Student: The target is a Knr4/Smi1-like domain-containing protein from Chromatium okenii, possibly just one domain of it: MGQRSFKVKASSFIQLQLSVNLPEDYKEFLDTTGYLCFDNISQEIYGYEQGFDIEKLPCVIAATKNNKEDYSLDPTEIVISHANYEDHIIILNTQTSYIFEISLDGYKKKLANSFSDWLSVMLARNEANN

The starting design is an 88-residue minibinder: MSVAERVRRAVENEDEDEFAEIVREVLEESGDEADVLRVIVLYMLIGPDAEIPESVAEPFEKRDGKSLRELAAEYFREHREEVLRELR

In silico complex, binder last:
Amino acid sequence: MGQRSFKVKASSFIQLQLSVNLPEDYKEFLDTTGYLCFDNISQEIYGYEQGFDIEKLPCVIAATKNNKEDYSLDPTEIVISHANYEDHIIILNTQTSYIFEISLDGYKKKLANSFSDWLSVMLARNEANN
Amino acid sequence: MSVAERVRRAVENEDEDEFAEIVREVLEESGDEADVLRVIVLYMLIGPDAEIPESVAEPFEKRDGKSLRELAAEYFREHREEVLRELR
């Protein structure tokens, strides 16, 4: 007799592993795309796919856990990218959906009101640099 | 029927009362909070994004000052492979 497997969504796995409630647009990204790399702007969006080593990039778990203390991240903040500039990283506040660029010296700049808005900008930048 | 299958059916039927009953039965039969946390983790992994019923969550939050989410996350991180294996 065959045993049915349960489908575990990447979003559910990440939410539990990091103890966060993810915004719907980032959950959709995790569950449909998983991870994305932009060659033209040397940028990537951290995420999760089955088989990722959760202790290494580009896993969002690794990105978040490795930076939590140094950047004094709140429990609701996760690291979704590197800004490719010095020590700057890009975070998603999972409670507000806001996207920020932050640095170790306390620099903080709001980049977008949501993951979807930020992703649209990144897609446009990548196309403009084709 | 395994606990994981009962949880799956409760999720498929959108039956929060059945989930709460599963938790109560596991606690009564086992007496071990770890077995209850495993059931909760299973629900969080395969279930809706709805909050855990308050009747299930409240006893945990009163005991340790940690949220149920935090306790479930700790359990999952310690038992990740066992939990995922049960879902395959």
């Amino acid at each position: 007799m065959g045993q049915r497997s349960f489908k575990v969504k990447a979003s559910s796995f990440i939410q539990l592993q990091l103890s966060v409630n993810l915004p719907e647009d980032y959950k959709e990204f995790l569950d449909t795309t998983g991870y994305l790399c932009f060659d033209n702007i040397s940028q990537e969006i951290y995420g999760y796919e089955q088989g990722f080593d959760i202790e290494k990039l580009p896993c969002v778990i690794a990105a978040t856990k490795n930076n939590k203390e140094d950047y004094s991240l709140d429990p609701t903040e996760i690291v979704i990218s590197h800004a490719n500039y010095e020590d700057h990283i890009i975070i998603l506040n999972t409670q507000t959906s806001y996207i920020f660029e932050i640095s170790l010296d306390g620099y903080k700049k709001k980049l977008a009101n949501s993951f979807s808005d930020w992703l649209s900008v990144m897609l446009a930048r990548n196309e403009a640099n084709n | 029927m395994s606990v994981a299958e009962r949880v799956r059916r409760a999720v498929e039927n959108e039956d929060e009362d059945e989930f709460a009953e599963i938790v109560r039965e596991v606690l009564e039969e086992s007496g071990d909070e770890a077995d209850v946390l495993r059931v909760i983790v299973l629900y969080m992994l395969i279930g809706p994004d709805a909050e855990i019923p308050e009747s299930v969550a409240e006893p945990f939050e009163k005991r340790d000052g940690k949220s149920l989410r935090e306790l479930a996350a700790e359990y999952f991180r310690e038992h990740r492979e066992e939990v995922l294996r049960e879902l395959r």

How does it sit on the target?

Tutor: All the structures and outcomes here are computed rather than measured, so they may be mistaken. The binder's fifth helix lies against the target's F13, L16, Q17 and S19, while its third helix meets target V8 and L16. Target F6, in a loop, touches the binder's first, third and fifth helices. Binder D49, also in a loop, forms a salt bridge with target K27 but sits near the like-charged target E24.

Student: What does R80->Q do in the binder's fifth helix?

Tutor: It ranks about the same, so the starting design remains the parent sequence, the best so far and the base for each variant. Glutamine keeps arginine's contact with target F13 and adds a hydrogen bond to target Q17, with small gains and losses elsewhere. A positive charge seems unnecessary here.

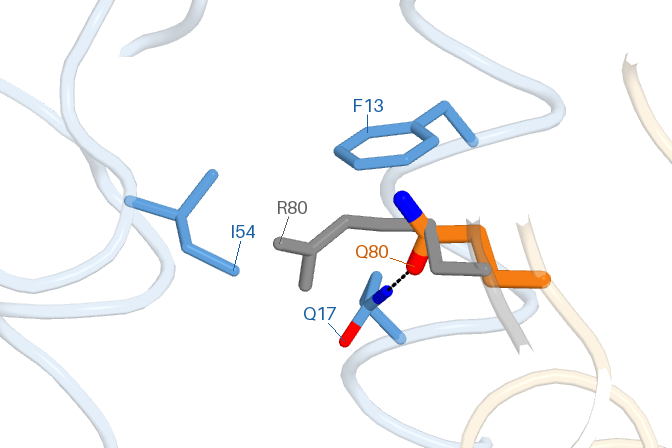
R80->Q beside target F13, Q17 and I54, with the old side chain gray, the new one orange and target residues blue. These views use one predicted model apiece and draw its polar contacts as dashes; the discussion ignores those that don't recur across predictions.

Student: What about F76->V, on the same helix?

Tutor: That variant ranks far worse and is dropped. The phenylalanine ring rests against target F13 and L16, and with valine the binder cannot be placed reliably. Valine is probably too short to cover this hydrophobic patch, and its branching near the backbone suits a helix less well.

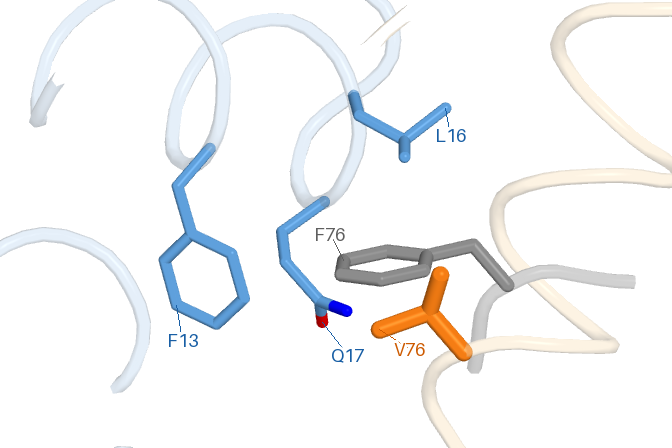
F76->V with target F13, L16 and Q17.

Student: And F76->L + E86->R?

Tutor: The pair is computed to be strongly unfavorable, and neither mutation is kept. No dependable binding arrangement emerges. Binder E86, late in the fifth helix, only grazes target F6, so losing the ring against target F13 and L16 is the likelier cause, though the charge reversal could contribute.

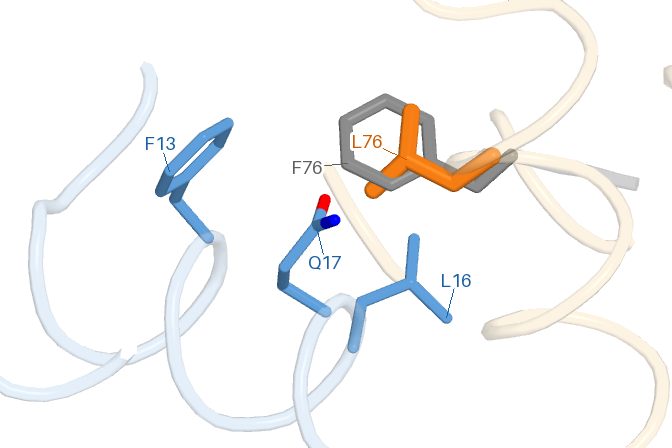
F76->L laid onto the earlier design's pose, near target F13, L16 and Q17.

Student: How does R69->T fare, earlier in that helix?

Tutor: It ranks far worse, so arginine stays. Binder R69 lies against target S19 and hydrogen-bonds to target N21, whereas the variant has no well-defined position on the target. Threonine may be too short to reach that loop, or may disturb the binder's helix.

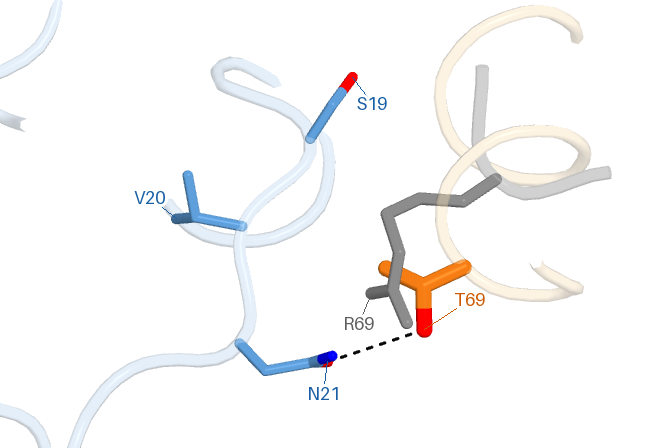
R69->T beside target S19, V20 and N21.

Student: What happens with R77->Q?

Tutor: This variant ranks better and becomes the parent sequence. Arginine, on the fifth helix, touches target Q17 and hydrogen-bonds to its backbone. Glutamine does both and also bonds to the backbone of target L16, while binder A73 gains contact with that leucine and binder E5 with target F6. The shorter, neutral amide seems to fit these backbone groups more closely.

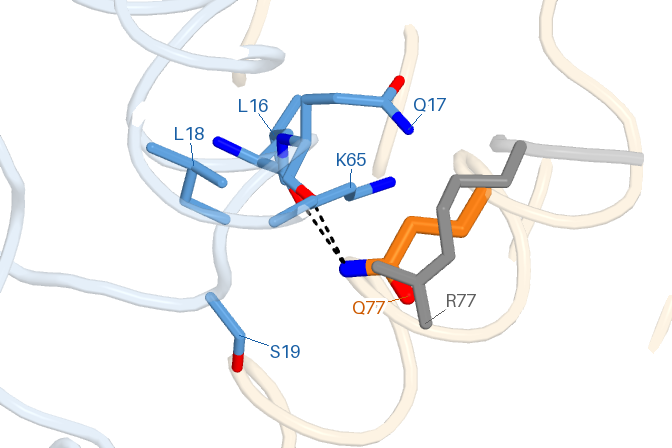
R77->Q with target L16, Q17, L18, S19 and K65.

Student: On that parent sequence, what about E5->L + L87->M?

Tutor: Together they rank far worse and are discarded. Binder E5 in the first helix and L87 in the fifth both touch target F6, and with the replacements the placement becomes uncertain. Both new side chains are hydrophobic, so that property alone appears insufficient around this ring. Either mutation could be responsible.

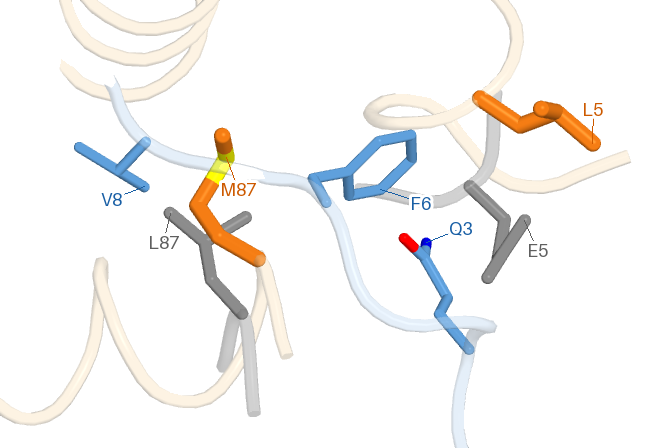
E5->L + L87->M near target Q3, F6 and V8.

Student: What does R69->E do?

Tutor: It is computed to be strongly unfavorable, so R69 is retained. In this parent sequence the arginine only brushes target N21, so its contacts do not explain why the variant lacks a reliable pose. Since threonine also fares badly, arginine may matter through its charge or by supporting the binder's fold.

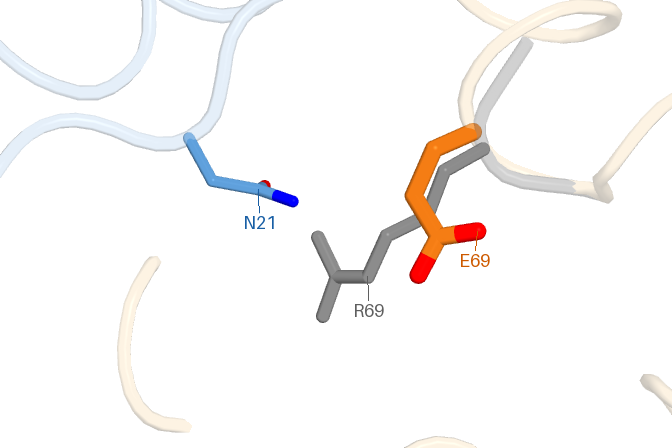
R69->E laid onto the earlier design's pose, beside target N21.

Student: And R80->K?

Tutor: Lysine ranks worse and is not adopted. Binder R80 now reaches both F13 and I54 of the target, but lysine touches only F13. Elsewhere, binder F76 gains target Q17 and binder E5 loses target F6. The charge is unchanged, which points to the side chain's reach or shape.

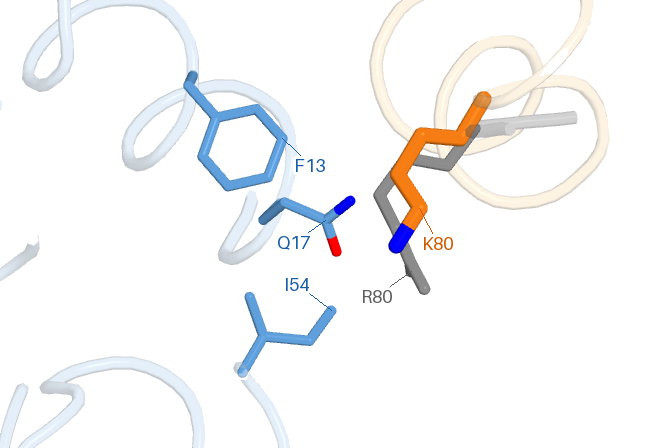
R80->K with target F13, Q17 and I54.

Student: How about R8->Y + R80->M?

Tutor: The combination is computed to be favorable, and both mutations enter the parent sequence. Tyrosine in the first helix keeps the contact with target F6, and methionine keeps those with target F13 and I54. Binder F76 picks up target Q17, while binder I46 loses target F6. Uncharged side chains plausibly suit these hydrophobic partners better than arginines do, but neither mutation can be credited alone.

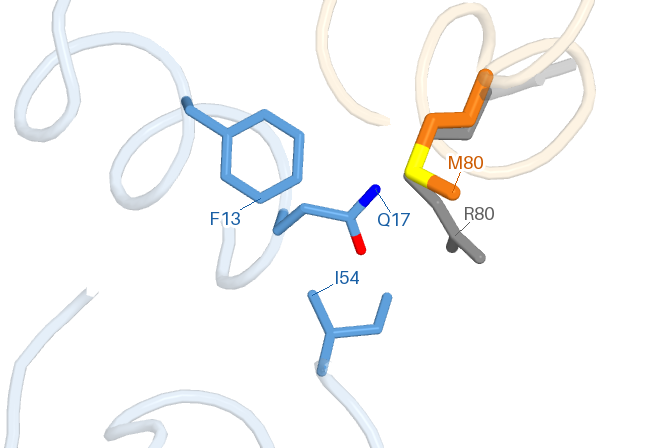
R80->M with target F13, Q17 and I54.

Student: What comes of L87->Y, near the binder's end?

Tutor: It ranks far worse, so leucine stays. Binder L87 nestles against target F6, and their backbones share a hydrogen bond. Tyrosine loses that bond and hardly reaches the ring. Other contacts go too, including a backbone hydrogen bond between binder L45 and target K9. The bulkier side chain may unsettle the way the whole target loop lies on the binder.

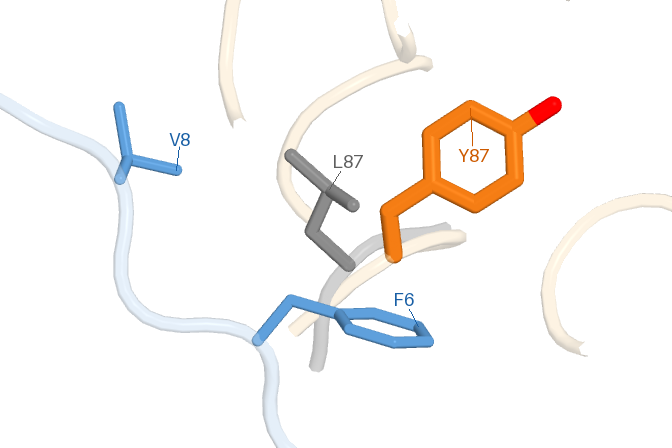
L87->Y beside target F6 and V8.

Student: And L45->F, in the third helix?

Tutor: That mutation is computed to be highly unfavorable and is left out. Binder L45 fits among target V8, F13 and L16 while its backbone bonds to target K9. With phenylalanine, no convincing complex is predicted. The space probably accommodates leucine but not a larger, rigid ring.

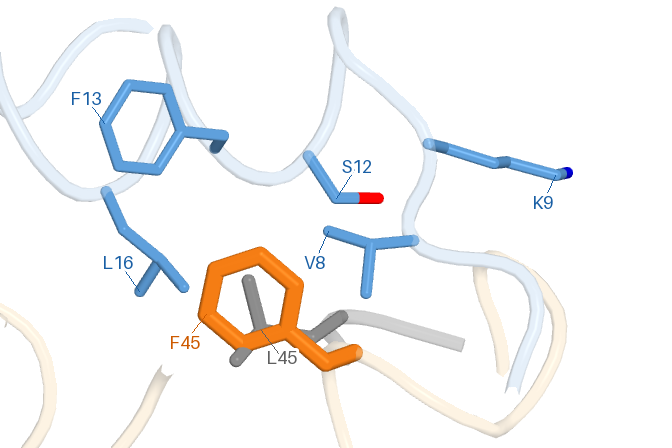
L45->F among target V8, K9, S12, F13 and L16.

Student: What about its neighbor, M44->A?

Tutor: Alanine ranks worse, and methionine is kept. The hydrogen bond from this position's backbone to target S12 survives, but the contact with target L16 disappears. That suggests methionine's long side chain contributes by helping to cover the leucine.

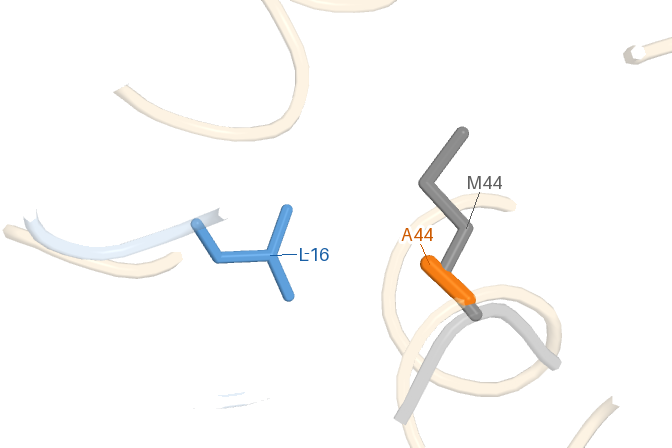
M44->A beside target L16.

Student: What does Q77->R do in the current parent sequence?

Tutor: The reversal is computed to be unfavorable, so glutamine remains. Binder Q77 hydrogen-bonds to target S19 and to the backbone of target L16 and Q17. Arginine keeps only the bond to Q17 and brings its positive charge near target K65. Lost bonds and charge repulsion are both plausible causes, consistent with the earlier gain from glutamine.

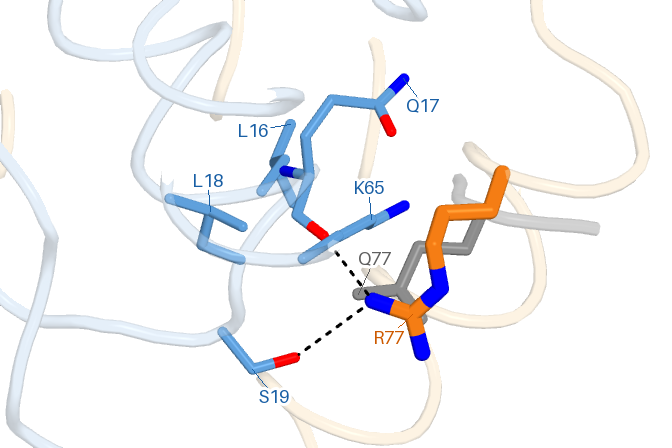
Q77->R with target L16, Q17, L18, S19 and K65.

Student: How does A73->F + F76->L compare?

Tutor: It ranks far worse and is set aside. On the fifth helix, binder A73 sits close to target L16 and S19, and binder F76 covers target F13, L16 and Q17. The variant's placement is too uncertain to interpret. A ring at 73 may crowd the target while leucine at 76 leaves a gap, but the effects cannot be separated.

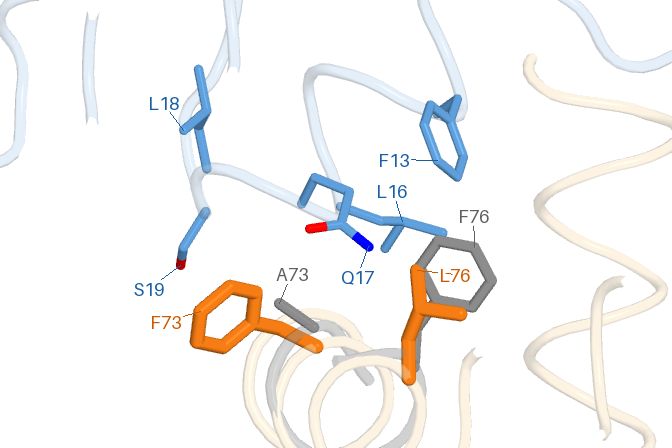
A73->F + F76->L with target F13, L16, Q17, L18 and S19.

Student: What happens with L84->M?

Tutor: Methionine ranks better and joins the parent sequence. Leucine at this fifth-helix position only skims target V8 and F13, whereas methionine settles against both. Its longer, flexible side chain seems to close a gap in the hydrophobic patch.

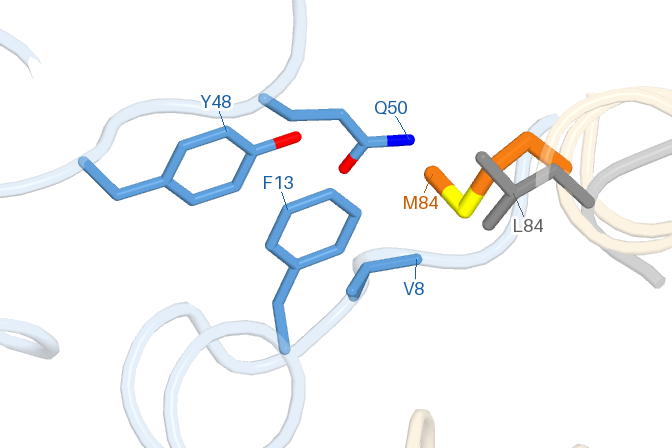
L84->M near target V8, F13, Y48 and Q50.

Student: And F76->E?

Tutor: Glutamate is computed to be strongly unfavorable, so phenylalanine stays. Without the ring against target F13, L16 and Q17, the prediction finds no trustworthy pose. Burying a charge on a largely nonpolar surface is costly, and the valine result suggests that size and shape matter as well.

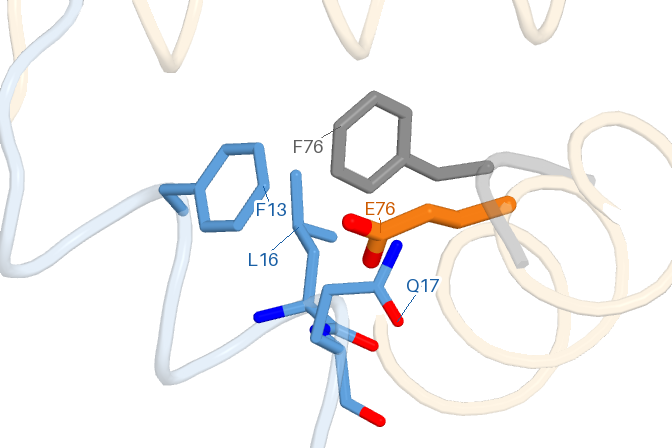
F76->E laid onto the earlier design's pose, near target F13, L16 and Q17.

Student: What about Q77->R + M80->G?

Tutor: This variant ranks far worse, leaving the parent sequence unchanged. Arginine again gives up hydrogen bonds and approaches target K65. Glycine loses methionine's contacts with target F13 and I54, and binder L45 loses target K9 and F13. Q77->R alone is less damaging in the previous parent sequence, so glycine probably adds to the harm, by uncovering the patch or loosening the helix.

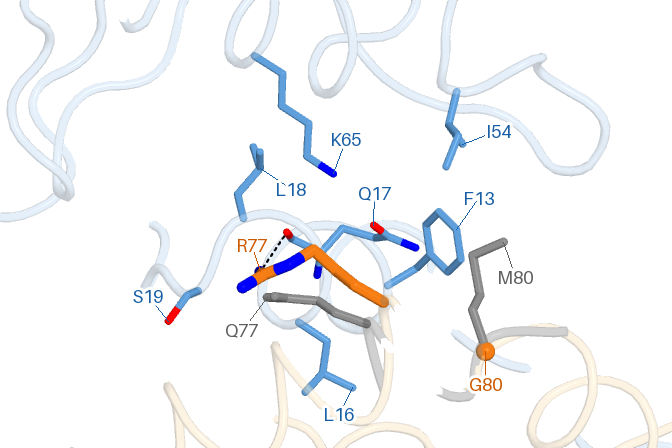
Q77->R + M80->G with target residues including F13, L16, Q17, S19, I54 and K65.

Student: Which design ranks best overall?

Tutor: The one carrying R8->Y + R77->Q + R80->M + L84->M. It ranks far better than the start, and its interface is predicted with confidence. Its sequence is: MSVAERVYRAVENEDEDEFAEIVREVLEESGDEADVLRVIVLYMLIGPDAEIPESVAEPFEKRDGKSLRELAAEYFQEHMEEVMRELR

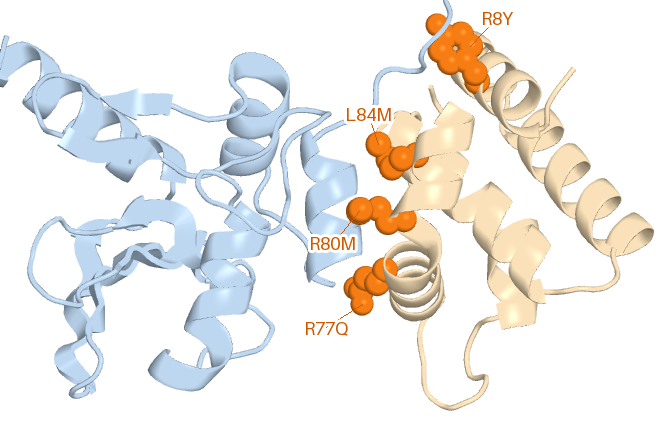
The whole final complex, with the target pale blue, the binder pale orange and the side chains that differ from the start as orange spheres.

Student: So what does this target want from a binder?

Tutor: The predictions favor a closely fitted hydrophobic surface over target V8, F13, L16 and I54. On the binder, that means phenylalanine at 76, leucine at 45 and methionines at 44 and 84. Methionine at 80 is favored together with tyrosine at 8, which meets target F6. Binder L87 also holds that ring, and the backbones of binder 45 and 87 hydrogen-bond to the target's loop.

Among polar residues, they favor a neutral amide at binder 77, bonding to target L16, Q17 and S19, and keeping arginine at binder 69, although its role is unclear. They argue against a small or charged side chain at binder 76, bulky rings at 45 or 87, trimming 44 or probably 80 to a tiny residue, lysine at 80, and arginine at 77 beside target K65.